# Designing a minibinder for a bacterial phosphatase

The target is a bacterial low molecular weight phosphatase family protein.

Target sequence: MKIAFISTKNAVRSIMAEAVAKKISRLALLTPEIYSAGVEPAQEVWEEVIALLKEKGYPAENLRPKGVDSIPYDQVDVLITLSPEARDRCPYSEGHMRREHWVLEEPSSMKREELSRLLEQIENLVRNLFKIS

Starting binder sequence: QLIKISDEDYSGYNVIYDYDDGKYYVYDPDGDKYEAEVLNDEKDYSYYYVFYNESDGKYYVYFSDRPQ

Predicted structure:
Amino acid sequence: MKIAFISTKNAVRSIMAEAVAKKISRLALLTPEIYSAGVEPAQEVWEEVIALLKEKGYPAENLRPKGVDSIPYDQVDVLITLSPEARDRCPYSEGHMRREHWVLEEPSSMKREELSRLLEQIENLVRNLFKIS
Amino acid sequence: QLIKISDEDYSGYNVIYDYDDGKYYVYDPDGDKYEAEVLNDEKDYSYYYVFYNESDGKYYVYFSDRPQ
Repeated sequence: MKIAFISTKNAVRSIMAEAVAKKISRLALLTPEIYSAGVEPAQEVWEEVIALLKEKGYPAENLRPKGVDSIPYDQVDVLITLSPEARDRCPYSEGHMRREHWVLEEPSSMKREELSRLLEQIENLVRNLFKIS
Repeated sequence: QLIKISDEDYSGYNVIYDYDDGKYYVYDPDGDKYEAEVLNDEKDYSYYYVFYNESDGKYYVYFSDRPQ
């Protein structure tokens, strides 16, 4: 099973979702392929996001912003959009068996406390996606 | 008509849109899923707010480009 998390910049929201989904799926003994991308990728992941993920024990290696063209978009089974721009710009594909939009606040003004709350929201949404209580 | 909006804080609720049935849902902190109705037709948003109407037992979502 292939799952893709798409946001605008792939620097905060979809980066968090990728890291969280990789860890939670391993703990649940699931083996999905987890991808993330941005419709307008940034130059780098926020340093504060990497630090927060490491502090919380999430995998943070090889997390980098990338475009949708760098992932197997048409072959993903589950597409999750994390921003209004991604929601509107991600095309339909016959390969997508499931598609959701997650309503998340845009992070441009967030400090550490807001980023931590965003991570908690994403943790809960990922658990719900995998049907984990 | 009596409309009673709960004064509880729903900022910890998560909101999703499901393309299979074309509906919005909210998840409470325990992971229980409830259908939600969008109060406005705003497609672009910076913020969103969740309300519960005690009179009809339904969750509602309001999208905003401003904090409230």

Every structure and every change in binding here comes from computation, not from measurement.

## Design 1

What happens when the starting binder has alanine in place of Tyr13, phenylalanine in place of Tyr45 and aspartate in place of Tyr48?

Prediction: The modelled interaction gets far weaker, and the starting binder remains the incumbent. Tyr45 hydrogen-bonds to the target's His101, while Tyr48 lies against target Val103 and Leu104 and hydrogen-bonds to Gln121 and the Val103 backbone. Tyr13 only grazes the target. The mutant cannot be placed reliably; losing the Tyr48 ring is a plausible cause, but no mutation is isolated.

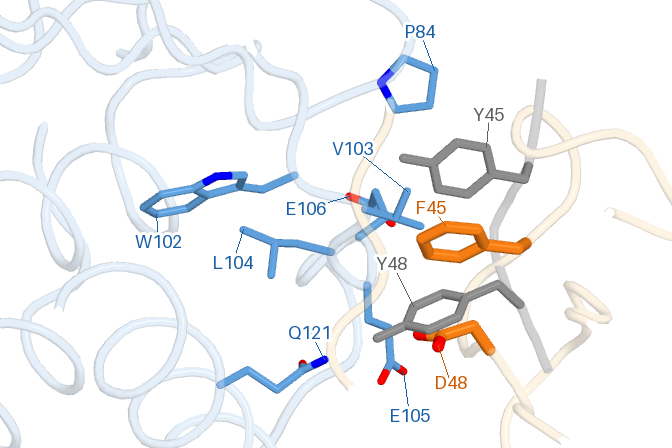
Phenylalanine in place of Tyr45 and aspartate in place of Tyr48 near target Pro84, Val103 and Gln121, with old side chains gray, new ones orange and target residues blue. Throughout, dashed lines are the polar contacts of just the one model drawn; some don't hold up in repeat predictions, and the text doesn't count them.

## Design 2

How does the binder fare with aspartate in place of Ile16?

Prediction: It is predicted to bind far worse, so Ile16 stays. Isoleucine rests against the target's Trp102, whereas the aspartate version finds no dependable binding position. A charged group probably pays heavily for giving up water beside that aromatic ring.

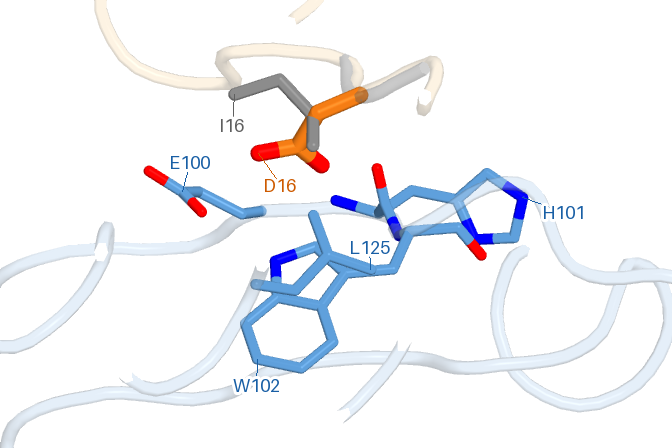
Aspartate in place of Ile16, overlaid on the earlier pose, near target Glu100, Trp102 and Leu125.

## Design 3

What about glutamine in place of Tyr17, phenylalanine in place of Tyr19 and methionine in place of Tyr24?

Prediction: Predicted affinity is higher, and this design becomes the incumbent. Gln17 and Phe19 preserve the backbone hydrogen bonds to the target's His101 and Arg99. Where Tyr19 lies against target Arg99 and Glu100, Phe19 meets Arg87, Arg99 and His101. Met24 gives up a faint contact with target Val103.

Elsewhere, the binder's Asp18 and Asp44 gain salt bridges to target Arg98 and Arg87, while binder Tyr45 loses its contacts. The gain cannot be assigned to any one mutation.

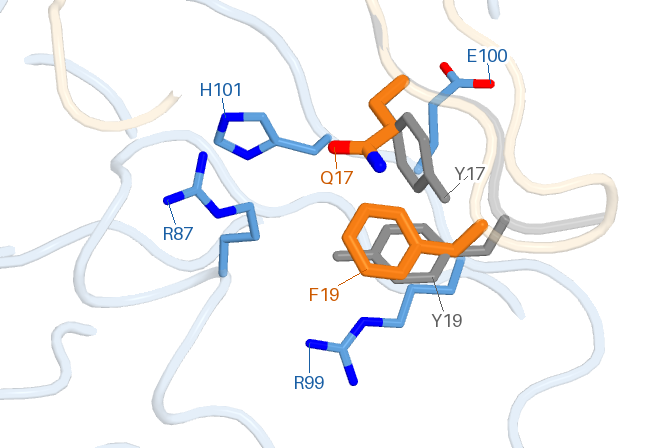
Phenylalanine in place of Tyr19 and glutamine in place of Tyr17, with target Arg87, Arg99, Glu100 and His101.

## Design 4

In a binder loop, what does proline in place of Lys43 do?

Prediction: Predicted binding is stronger, and Pro43 is carried forward. The backbone hydrogen bond to the target's Arg87 survives, although lysine's packing against that residue goes, as does the salt bridge from binder Asp18 to target Arg98. Proline may steady the loop, and removing a positive charge beside an arginine may also help.

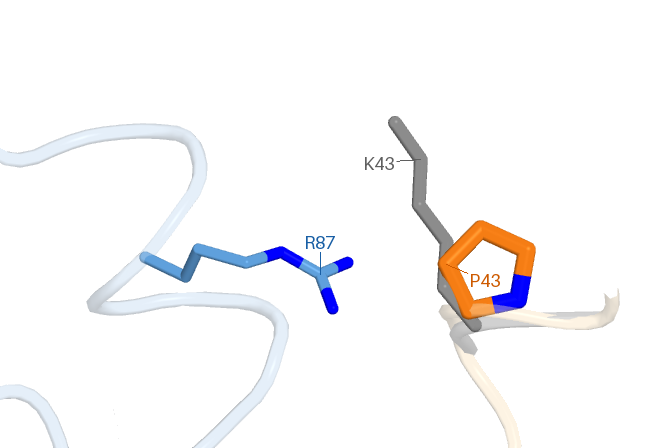
Proline in place of Lys43 beside target Arg87.

## Design 5

Suppose the binder's fourth strand carries glutamate in place of Gly31: what follows?

Prediction: The design is less likely to bind, by the model, and Gly31 is kept. Glycine brushes the target's Asn128, and glutamate only skims Ile132 and Ser133 at the end of the target chain. Salt bridges to target Arg98 appear while binder Tyr10 leaves target Gln121, so the contacts offer no clear explanation.

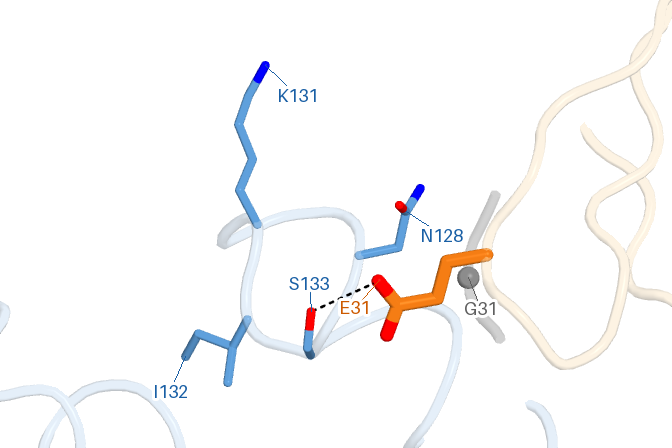
Glutamate in place of Gly31 near target Asn128, Ile132 and Ser133.

## Design 6

Which way does binding move with arginine in place of Tyr10?

Prediction: The modelled interaction gets stronger, making this the incumbent. Tyrosine leans on the target's Gln121 from a loop; arginine instead forms a salt bridge with target Glu105, a likely source of the gain. The binder's Ser11 also gains a backbone hydrogen bond to target Asn124, and its Tyr45 returns to target Pro84 and His101, though its Asn14 loses a hydrogen bond to Gln121.

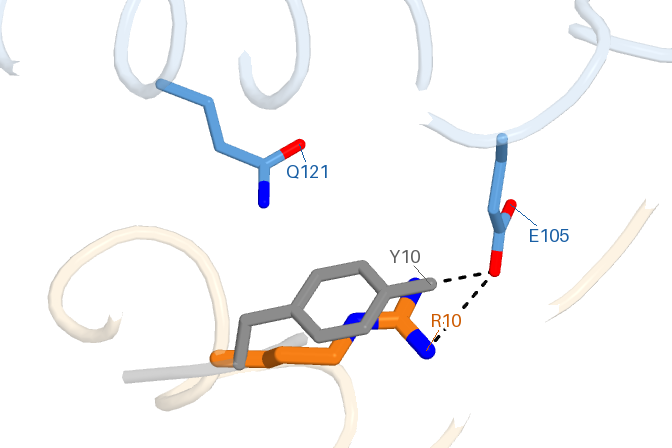
Arginine in place of Tyr10, with target Glu105 and Gln121.

## Design 7

On the binder's fifth strand, what comes of asparagine in place of Tyr47?

Prediction: Predicted affinity is lower, and the incumbent stands. Both side chains sit against the target's Glu105, but a small amide presumably covers it less well than a broad ring. Amid other shifts, binder Ser11 loses its bond to target Asn124, and binder Tyr45 leaves target Pro84.

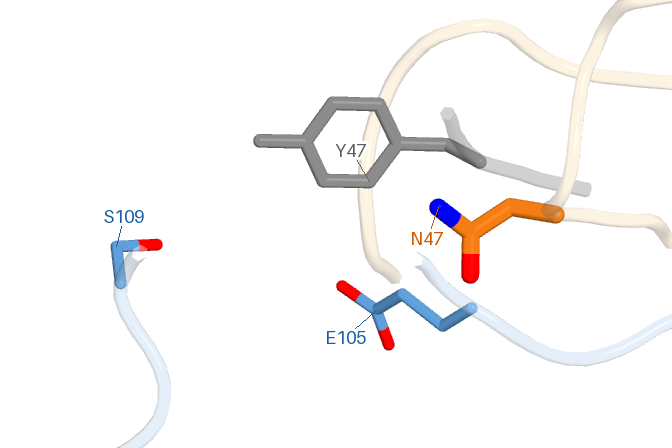
Asparagine in place of Tyr47 near target Glu105 and Ser109.

## Design 8

What should we expect from threonine in place of Asn14, on the binder's second strand?

Prediction: Predicted binding is much weaker, so Asn14 remains. Asparagine contacts the target's Leu125, and threonine contacts both Leu125 and Gln121, which does not explain the drop. The cost may lie farther away, where binder Tyr45 loses its hold on target Pro84 and His101.

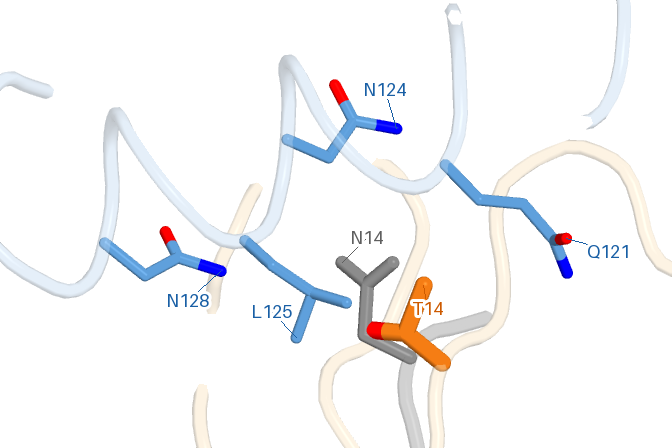
Threonine in place of Asn14 beside target Gln121, Asn124 and Leu125.

## Design 9

How do tyrosine in place of Met24, aspartate in place of Asn53 and glutamate in place of Arg66 act together?

Prediction: This design is predicted to bind worse, and none of its mutations is kept. Tyr24 meets the target's Val103 more fully than methionine does, but binder Phe19 slips off target Glu100. Positions 53 and 66 make no lasting target contact before or after. Their added negative charge could matter, though the contacts do not settle the cause.

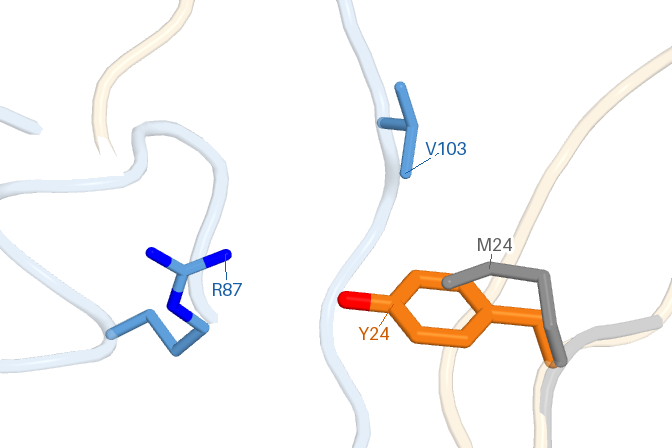
Tyrosine in place of Met24, with target Arg87 and Val103.

## Design 10

What is the effect of lysine in place of Gln17?

Prediction: The modelled interaction gets weaker, and Gln17 stays. Either residue makes the backbone hydrogen bond to the target's His101, but with lysine the binder's Ser11 and Ser46 lose their backbone bonds to target Asn124 and Glu106. One possibility is that a positive charge near target Arg87 nudges the binder out of position.

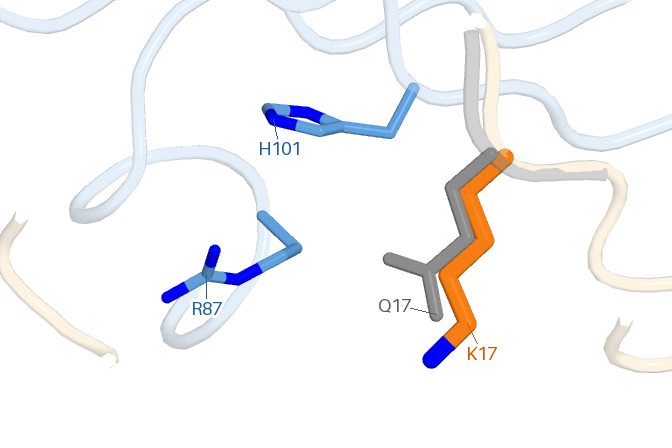
Lysine in place of Gln17 near target Arg87 and His101.

## Design 11

What if serine in place of Asp20 accompanies aspartate in place of Asn53 and glutamate in place of Arg66?

Prediction: Predicted affinity is far lower, leaving the incumbent unchanged. Like aspartate, Ser20 only grazes the target's Arg99, and positions 53 and 66 still have no steady partner. Binder Ser11 loses target Asn124, and binder Tyr48 loses target Glu105. Design 9 shares the mutations at 53 and 66, which casts suspicion on them, but neither is tested alone.

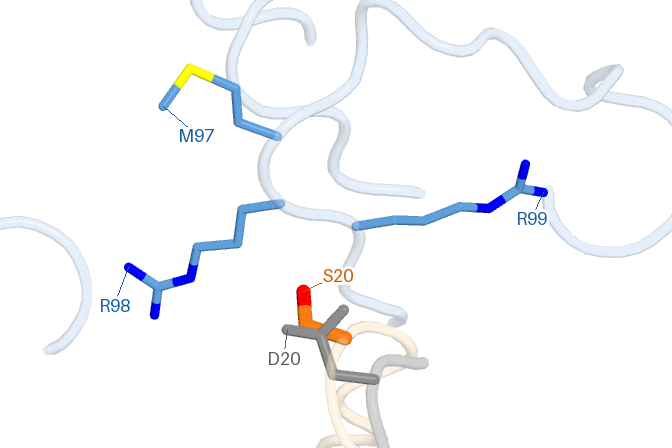
Serine in place of Asp20 beside target Met97, Arg98 and Arg99.

## Design 12

Where does leucine in place of Glu8 leave the binder?

Prediction: It is much less likely to bind, by the model, and Glu8 is retained. This loop glutamate lightly touches the target's Arg117, while leucine has no consistent contact. Lost attraction between opposite charges may contribute, but contacts elsewhere are both gained and lost, and they hardly account for so large a fall.

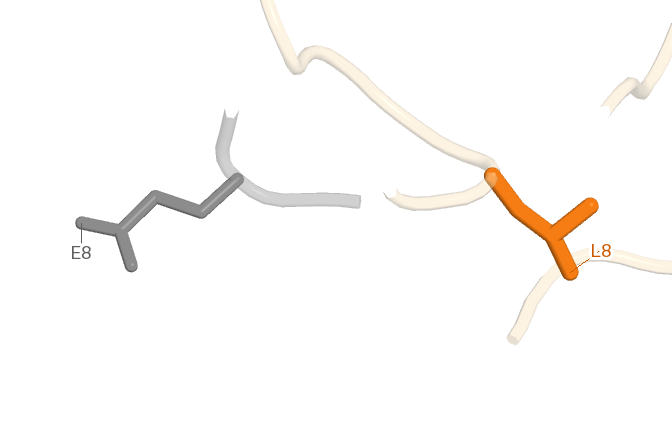
Leucine in place of Glu8, with the old binder overlaid on the new pose and no target residue near enough to draw.

## Design 13

What results from glutamate in place of Phe19, arginine in place of Pro43 and lysine in place of Phe63?

Prediction: Predicted binding is far weaker, and the design is set aside. In the incumbent, Phe19 nestles against the target's Arg87, Arg99 and Glu100, Pro43 bonds through its backbone to Arg87, and Phe63 covers target Val103. No trustworthy complex emerges for the mutant. Charging these nonpolar positions probably disrupts packing, though each mutation's share is unknown.

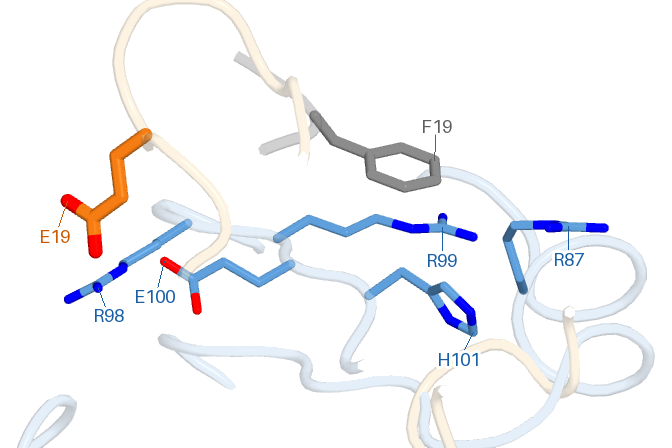
Glutamate in place of Phe19, overlaid on the earlier pose, among target Arg87, Arg99 and Glu100.

## Design 14

How does the binder respond to methionine in place of Ile16, methionine in place of Phe19 and leucine in place of Ser46?

Prediction: It is predicted to bind better and becomes the incumbent. Each position keeps its contacts and extends its packing: Met16 adds the target's Glu100 to Trp102, Met19 adds target His101, and Leu46 lays a side chain against its backbone partner, target Glu106. The binder's Asp18 and Asp20 also form salt bridges with target Arg98, although binder Lys33 brings a like charge close to it. Flexible nonpolar side chains may fit this surface more closely, but the credit belongs to the set.

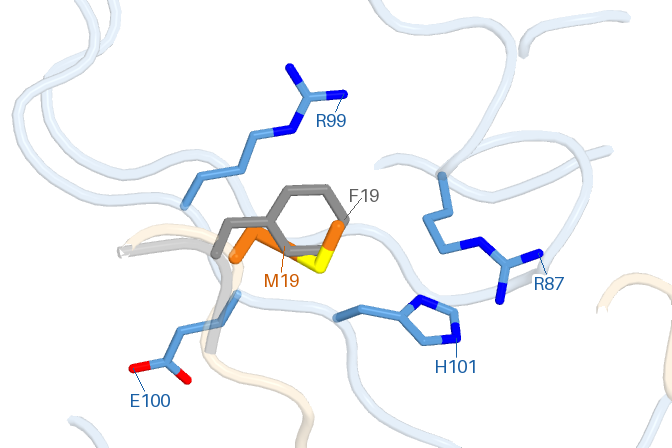
Methionine in place of Phe19 among target Arg87, Arg99, Glu100 and His101.

## Design 15

What does asparagine in place of Asp20 bring?

Prediction: Predicted affinity is about the same, and the incumbent keeps Asp20. Asparagine trades the salt bridge with the target's Arg98 for a hydrogen bond to the backbone of target Arg99. Binder Asp18 loses its bridge too, but binder Lys33 no longer crowds Arg98, so gains and losses may cancel.

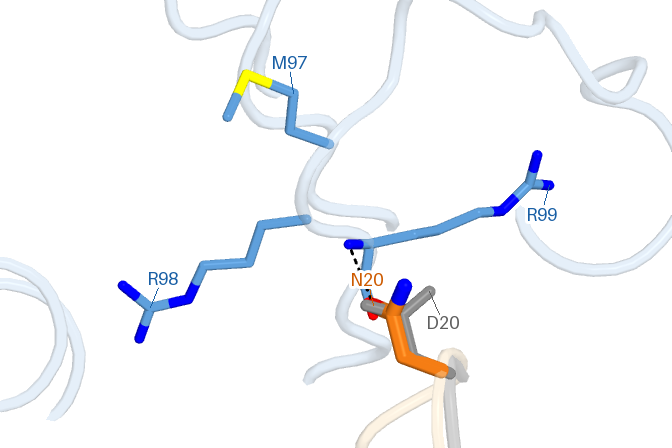
Asparagine in place of Asp20 near target Met97, Arg98 and Arg99.

## Design 16

What happens with leucine in place of Met16, leucine in place of Gln17 and lysine in place of Asp44?

Prediction: The modelled interaction gets much weaker, and the incumbent holds. The local contacts do not show why. Leu16 still meets the target's Glu100 and Trp102, Leu17 adds packing against target His101, and Lys44, grazing target Pro84, removes a like-charge pairing with target Asp88. Binder Serine 11, however, lets go of target Glu120 and Asn124, which may be part of the cost.

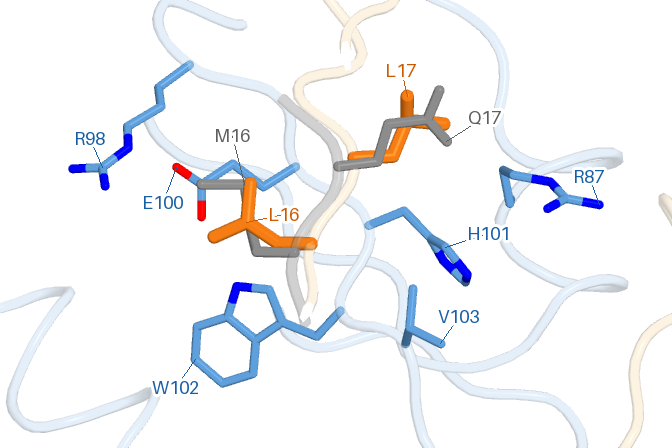
Leucine in place of both Met16 and Gln17, along target Glu100, His101 and Trp102.

## Design 17

How do glutamate in place of Ser11, alanine in place of Gly12 and tyrosine in place of Met16 compare with the incumbent?

Prediction: The combination is predicted to bind far worse and is not adopted. Glu11 keeps the backbone bond to the target's Asn124 and touches more of that helix, but it replaces serine's hydrogen bond to target Glu120 with a probably repulsive negative charge. Ala12 and Tyr16 make much the same contacts as their predecessors. The salt bridges to target Arg98 also vanish, though Design 15 loses them without evident cost. Repulsion is therefore a reasonable suspect, if an unproven one.

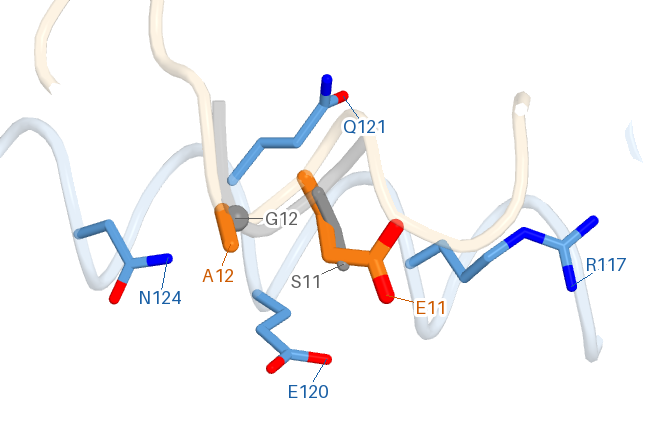
Glutamate in place of Ser11 and alanine in place of Gly12, with target Arg117, Glu120, Gln121 and Asn124.

## The best design and what the target wants

Design 14 is the best overall, with far higher predicted affinity than the starting binder. It carries the new residues Arg10, Met16, Gln17, Met19, Met24, Pro43 and Leu46.

Final binder sequence: QLIKISDEDRSGYNVMQDMDDGKMYVYDPDGDKYEAEVLNDEPDYLYYYVFYNESDGKYYVYFSDRPQ

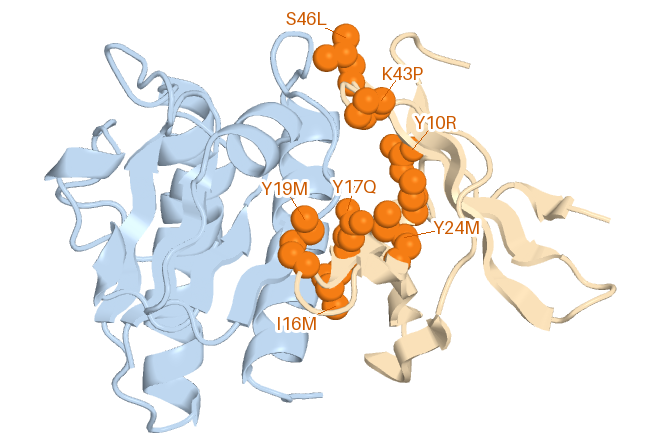
The final complex, with the target pale blue, the binder pale orange and side chains that differ from the start as orange spheres.

The predictions favor a binder that pairs backbone to backbone with the target, joining its positions 15, 17, 19 and 46 to target Val103, His101, Arg99 and Glu106. Around this pairing they favor nonpolar packing, supplied by methionine at 16 and 19 and leucine at 46, along with neutral glutamine at 17 and proline at 43. The best design also keeps the aromatic Tyr45, Tyr47, Tyr48 and Phe63 over the target's Pro84 and its stretch from Val103 to Glu105, although only Tyr47 is tested alone.

Among polar residues, the predictions favor arginine at 10 facing target Glu105, a small hydrogen-bonding serine at 11 beside target Glu120, and keeping the binder's Glu8 and Asn14. Salt bridges to target Arg98 appear dispensable.

They disfavor aspartate at 16, lysine at 17 and glutamate at 31. Less certainly, since the evidence comes from combined mutations, they also argue against charged side chains at binder positions 11, 19, 48 and 63, and against added negative charge at 53 and 66.